# Mutations in a nanobody modelled against an Lrp/AsnC family regulator

The target is an Lrp/AsnC family transcriptional regulator from an unclassified Chryseobacterium, possibly a single domain of that protein.

Target sequence: MTVFAQIQLKEHQQKALLSFMNEASKISEVMECYHMTGAFDILLKVCVKDMEEYTAVISNKLSNLPFVGTIQSVFVLTEAKRELGYDIQ

Starting nanobody (VHH), numbered sequentially along the chain: QVQLVESGGGLVQPGGSLRLSCAASGSLSDDNLHGWYRQAPGKQRELVAHIFAGVVTYYADSVKGRFTISRDNAKNTVYLQMNSLKPEDTAVYYCNERPLLVVRKGRPTGGGGESWGQGTQVTVSS

Folding the sequences together gives this model.
Amino acid sequence: MTVFAQIQLKEHQQKALLSFMNEASKISEVMECYHMTGAFDILLKVCVKDMEEYTAVISNKLSNLPFVGTIQSVFVLTEAKRELGYDIQ
Amino acid sequence: QVQLVESGGGLVQPGGSLRLSCAASGSLSDDNLHGWYRQAPGKQRELVAHIFAGVVTYYADSVKGRFTISRDNAKNTVYLQMNSLKPEDTAVYYCNERPLLVVRKGRPTGGGGESWGQGTQVTVSS
Repeated sequence: MTVFAQIQLKEHQQKALLSFMNEASKISEVMECYHMTGAFDILLKVCVKDMEEYTAVISNKLSNLPFVGTIQSVFVLTEAKRELGYDIQ
Repeated sequence: QVQLVESGGGLVQPGGSLRLSCAASGSLSDDNLHGWYRQAPGKQRELVAHIFAGVVTYYADSVKGRFTISRDNAKNTVYLQMNSLKPEDTAVYYCNERPLLVVRKGRPTGGGGESWGQGTQVTVSS
């Protein structure tokens, strides 16, 4: 199950951004961490078994990341043909 | 750099619809953020909508519920469907492609220069 977590940081200085991305990348359920500009600061690609595990990742791991402001989740209910191609290794 | 070409602009009455297209010269990457911006005369360019990985979308509050961003990877094209148009939507609309900085397995990759199209004029007037 793949979830994209959209995150606004409380601070937008480069040091705060790098601190957040460094800590987020250490979380085993977080596969990819993207720095975005505009609407929100960070996008996390999170892989979990189910909603219960995702809720635990939010509560126990994501909420503890430095400078976390808001988290909004986008759930991928079906993965109809990924546009990245099929070379994921 | 990828070249981006917008089309679909024009003159339309309030309440009307337009569909903007942004054709890319190369394949659309899922590591890129694709977006539509607009700039009215004498104002700063503002984000209208963006799409990431074909599924993660954002809309400015002023266009939520009226505009829909999408992409077609087979045609290397990003679309902006604009419904219920208002005079305040009058602007030059630009498409944008931004390679995102991504960390995978602790390795940072990507980022760099963004690409802009030339713009297409949208005018909403009675």

Every structure described here, and every gain, loss or lack of change in binding, is a computational estimate and has not been measured.

## The CDR3 and CDR1 loops

The first mutant changes K to G at position 105, in the binder's CDR3. The starting design has no reliable placement on the target, so K105 has no assignable partner. In a word, the predicted result is worse. The mutant cannot be placed either, and contacts offer no explanation. The starting design remains the parent sequence, the best design so far and the basis for the next mutation.

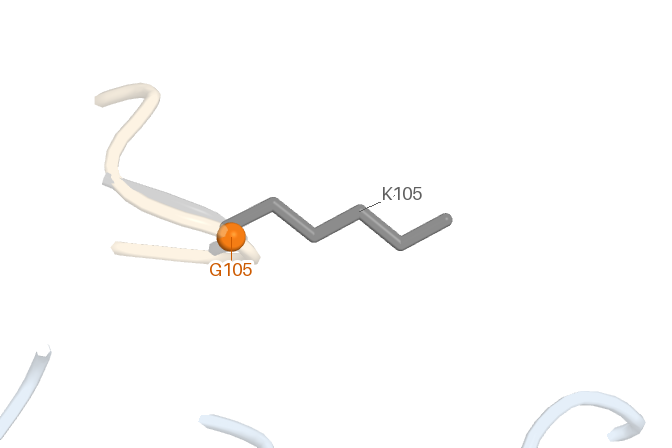
K to G at position 105, with the old side chain gray and the new one orange; target residues, blue in the close-ups, are too distant to appear here. Each close-up shows one of several predicted models, with close polar atoms joined by dashes; a bond that most other predictions lack is treated as absent in the text.

The neighbouring mutation, R to Y at position 104, replaces a charged residue whose partners are likewise unknown. With it, the binder is predicted to bind the target less tightly. The position of the nanobody is still uncertain, so the loss cannot be traced to a particular interaction, and R104 stays.

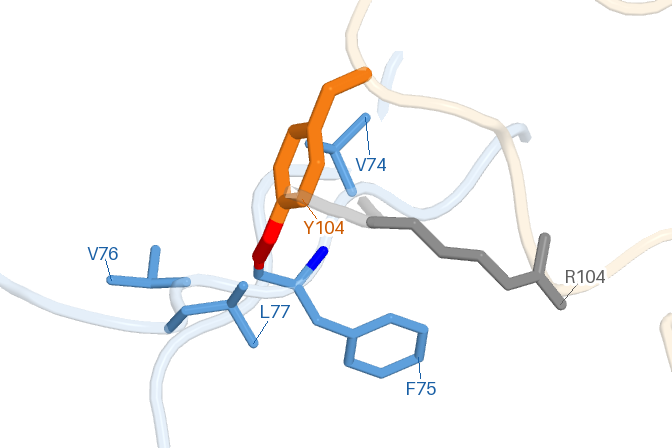
R to Y at position 104, with the old binder laid onto the new pose near target V74, F75, V76 and L77.

Next comes V to N at position 103, again with no defined contacts for the old residue. The computed outcome is a less stable complex. No dependable binding mode emerges. Replacing a hydrophobic, strand-favoring side chain with a polar amide may be the cause, but no contact confirms this. V103 is retained.

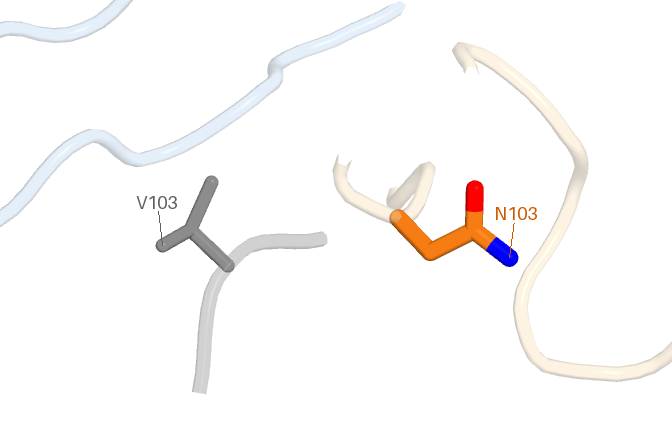
V to N at position 103, with the old binder laid onto the new pose and no target residue close enough to draw.

In CDR1, D to T at position 30 removes a negative charge from the still unplaced binder. This form is expected to grip the target more tightly. The complex now has a describable interface, although T30 makes no consistent contact with the target. The benefit may be indirect, perhaps through the shape or charge of CDR1. This mutant becomes the parent sequence.

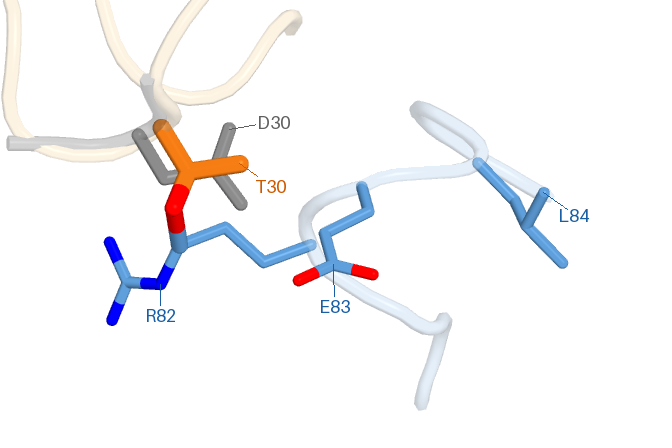
D to T at position 30, shown with target R82, E83 and L84.

## The CDR2 strands

The mutation Y to K at position 58 replaces a CDR2 ring that rests against A39, in a target loop. According to the model, it likely diminishes binding by a large margin. The mutant loses its defined orientation on the target. A flexible, charged lysine is presumably a poor substitute for a flat ring against a small nonpolar side chain, and Y58 is kept.

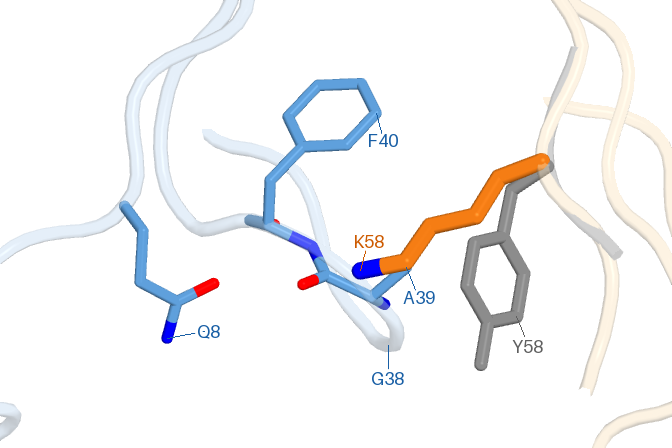
Y to K at position 58, laid onto the earlier design's pose beside target Q8, G38, A39 and F40.

One residue earlier, T to S at position 57 trims a side chain that only grazes target Q6. Summed up in a word, the prediction is worse. The binder can no longer be placed with confidence. So marginal a contact hardly explains this, though the branched threonine may support the CDR2 strand better than serine does. The parent sequence is unchanged.

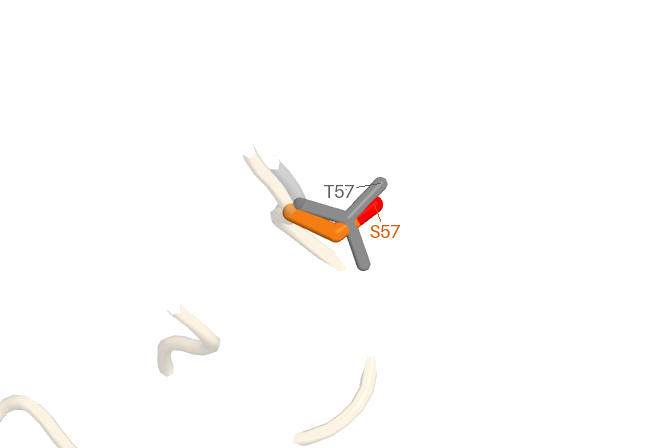
T to S at position 57, with no target residue near enough to be shown.

The mutation F to M at position 52 alters a residue that sits against Y34 and L43, both in target strands. The modelled binder appears to bind far less tightly, and no reliable arrangement of the complex remains. Methionine is also hydrophobic, which suggests that this patch needs the breadth and rigidity of a ring as well. F52 is retained.

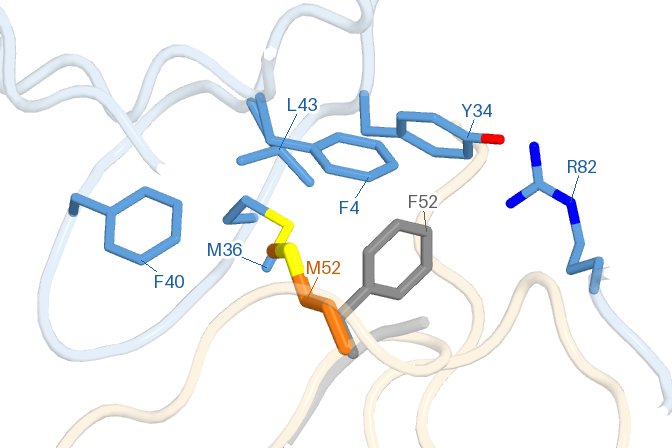
F to M at position 52, laid onto the earlier design's pose among target residues including Y34, M36 and L43.

## CDR3 between positions 102 and 108

Returning to CDR3, P to Y at position 108 replaces a proline with no persistent target contact. The predicted outcome is a more stable complex. Y108 lies against M21 and hydrogen bonds to N22, both in a target helix, while binder V103 gains packing against target C33. Tyrosine plausibly suits this site because it offers a nonpolar face to the methionine and a polar group to the asparagine. Removing proline may also let the loop settle differently. Y108 joins T30 in the parent sequence.

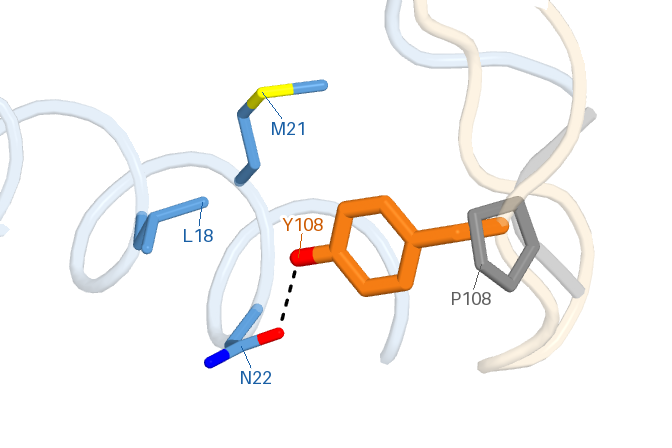
P to Y at position 108, shown with target L18, M21 and N22.

The mutation G to L at position 106 adds a bulky side chain where the binder just brushes S25 of the same target helix. In the model, this form grips the target far less tightly and has no settled position. Leucine may crowd the helix, or the loop may need a backbone conformation that favors glycine. The mutation is discarded.

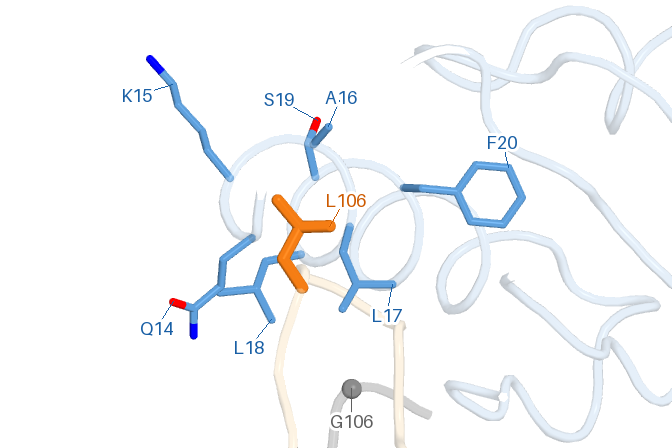
G to L at position 106, laid onto the earlier design's pose beside target residues Q14 through F20.

A smaller substitution, G to S at position 106, starts from the same light contact with target S25. The model indicates that it likely diminishes binding severely, again leaving the placement uncertain. Since a small polar residue and a large nonpolar one both fare badly, the position probably needs glycine's backbone freedom or has no room for a side chain. G106 stays.

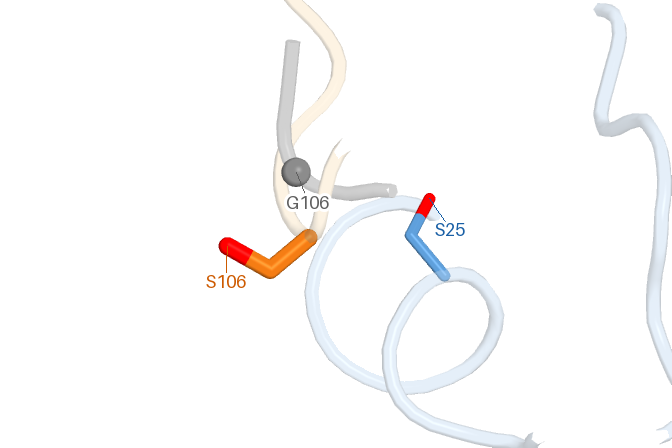
G to S at position 106, shown with target S25.

The mutation V to I at position 102 adds a methylene group to a residue nestled against target Y34. In brief, the predicted result is much worse. The complex loses its defined geometry despite the conservative chemistry. One reading is that valine already fills the space beside the ring, so that extra bulk displaces the loop. V102 is kept.

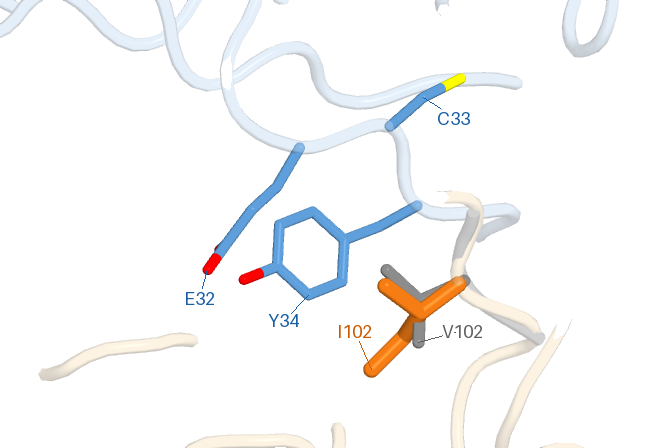
V to I at position 102, shown with target E32, C33 and Y34.

## CDR2 beside target F4, Y34 and L43

In CDR2, A to L at position 53 enlarges a residue in contact with target F4. With this mutation, the binder is predicted to bind about as tightly as before. L53 still meets F4, but binder V56 loses its packing against target Q6. The site seems to accept a larger side chain without profiting from it, possibly because the neighbouring residues shift. The parent sequence keeps A53.

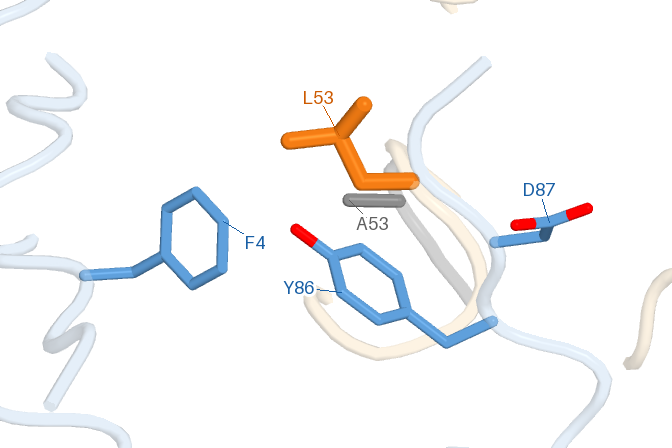
A to L at position 53, shown with target F4, Y86 and D87.

The mutation F to E at position 52 puts a carboxylate in place of the ring that covers target Y34 and L43. The computed outcome is a strongly destabilized complex, with no dependable docking position. Burying a charge on this patch should be costly. Because uncharged methionine also fares badly, however, the loss of the aromatic ring is the likelier common cause, and F52 stays.

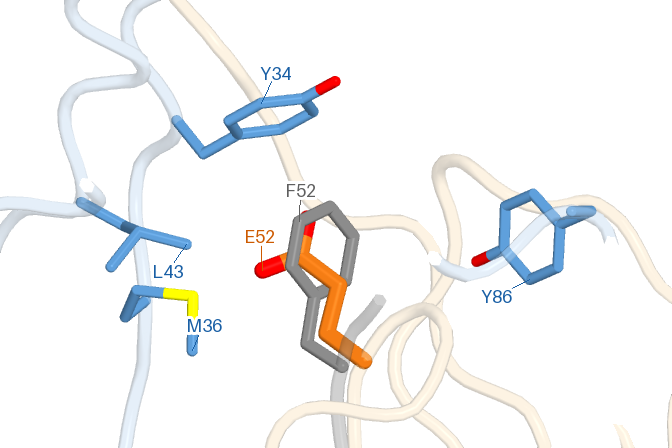
F to E at position 52, laid onto the earlier design's pose near target Y34, M36, L43 and Y86.

## CDR3 between positions 98 and 105

At the start of CDR3, R to E at position 98 reverses the charge of a residue lying against T37 in a target loop. This form is predicted to grip the target more tightly. E98 keeps that packing and adds hydrogen bonds to both the backbone and the side chain of T37. Binder framework residue L47 also comes against target G38, while binder V55 and V56 lose their packing on target F4 and L43, respectively. A carboxylate can accept hydrogen bonds from a backbone amide and a hydroxyl, which arginine cannot, and this probably outweighs the losses. E98 enters the parent sequence.

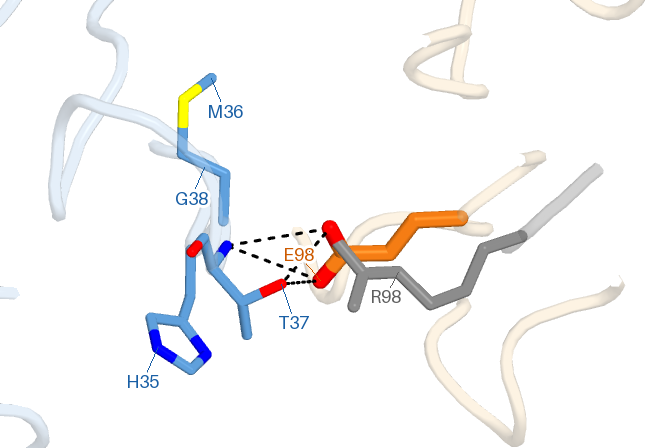
R to E at position 98, shown with target H35, M36, T37 and G38.

The adjacent mutation, P to R at position 99, replaces a residue that has no lasting contact with the target. By the model's estimate, it likely enhances binding. R99 has no stable target partner either, but binder H50 and the backbone of binder T57 now hydrogen bond to target Q6. The effect therefore seems indirect: releasing proline's constraint on CDR3 may let CDR2 seat better. R99 is carried forward.

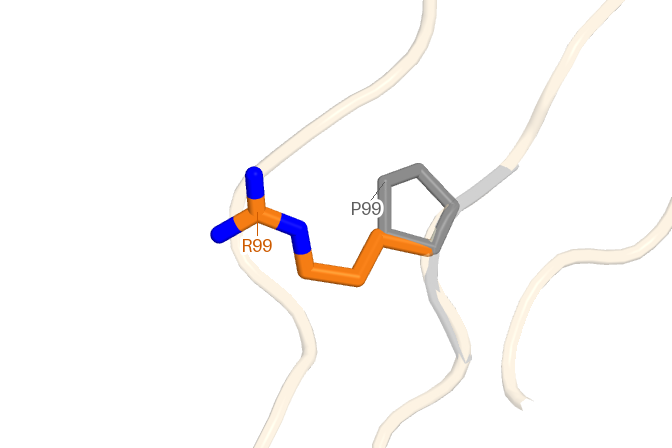
P to R at position 99, with no target residue within drawing range.

The mutation K to G at position 105 now recurs in the current parent sequence, where the lysine lightly touches target S25 and M31. In a word, the prediction is neutral. G105 retains only a faint contact with M31, suggesting that the lysine contributes little to this interface. The same mutation was unfavorable in the starting design, so its effect evidently depends on the surrounding sequence. K105 remains.

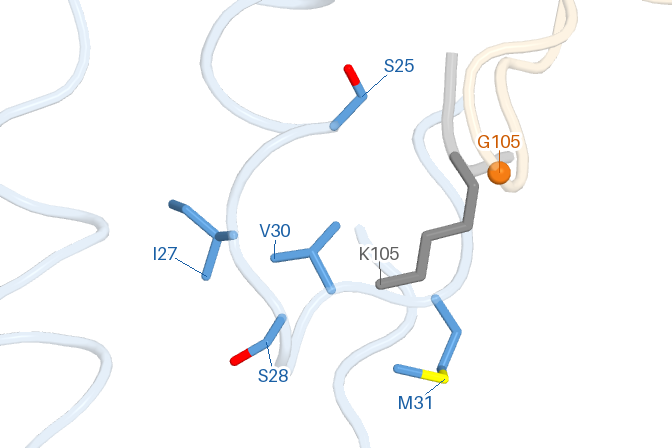
K to G at position 105, shown with target S25, I27, S28, V30 and M31.

The mutation L to F at position 101 concerns a residue that packs against target M21 and forms a backbone-to-backbone hydrogen bond with target H35. The modelled binder appears to bind far less tightly. F101 preserves the backbone bond but loses the M21 contact. Binder V103 also loses its packing against target C33, and binder Y108 its hydrogen bond to target N22. The rigid ring probably fits poorly between the target's helix and strand, disturbing its neighbours in CDR3. L101 is retained.

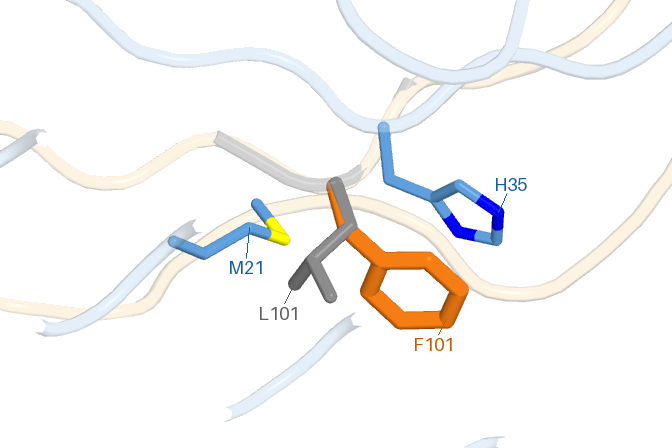
L to F at position 101, shown with target M21 and H35.

## CDR2 at the target's A39 and F40 loop

The mutation Y to F at position 58 removes the hydroxyl from a ring that now lies against target A39 and F40. This form is expected to grip the target about as tightly as the parent sequence. F58 preserves both contacts. Together with the earlier lysine mutant, this suggests that the ring matters and the hydroxyl is dispensable. Y58 stays.

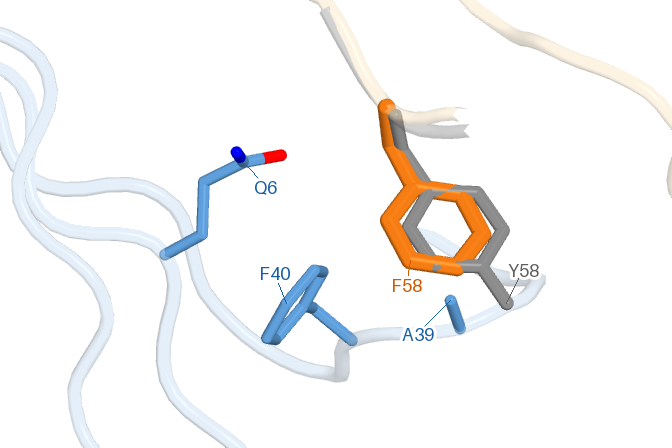
Y to F at position 58, shown with target Q6, A39 and F40.

## The assembled interface

The best design overall carries D to T at position 30, R to E at position 98, P to R at position 99 and P to Y at position 108. It is predicted to bind far better than the starting design, although its modelled interface is only moderately certain.

Final sequence: QVQLVESGGGLVQPGGSLRLSCAASGSLSTDNLHGWYRQAPGKQRELVAHIFAGVVTYYADSVKGRFTISRDNAKNTVYLQMNSLKPEDTAVYYCNEERLLVVRKGRYTGGGGESWGQGTQVTVSS

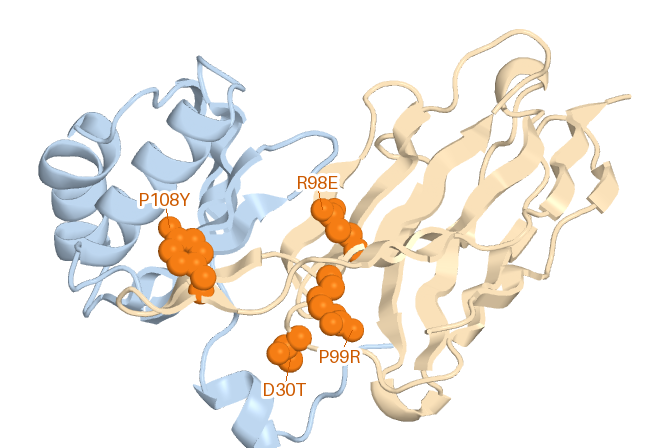
The whole final complex, with the target pale blue, the binder pale orange and side chains that differ from the start shown as orange spheres.

The predictions favor a CDR3 that runs along a target strand, with the backbones of binder L101 and V103 hydrogen bonded to target H35 and C33. Target Y34 is a focus of packing for binder F52, L100 and V102, and also hydrogen bonds to binder D31. Nearby, binder L33 and L100 cover target M36. These nonpolar sites appear sensitive to shape, preferring an aromatic ring at binder position 52, leucine at 101 and valine at 102. On the helix, target M21 gathers binder L101, V103 and Y108, with the tyrosine also reaching target N22. The target's G38 to F40 loop takes binder L47 and an aromatic residue at position 58, either Y or F.

Polar partners border this core. The models favor an acceptor such as binder E98 at target T37, and hydrogen bonds from binder H50 and the T57 backbone to target Q6. Binder R104 forms a salt bridge with target E32, although position 104 is varied only before that contact is defined.

In the binder, the predictions argue against extra bulk at 101 or 102, losing the ring at 52 or 58, shortening T57, and adding a side chain at 106. Positions 53 and, in the later design, 105 tolerate the changes tried. The models also prefer T30 and R99 to the original aspartate and proline, even though neither holds the target directly.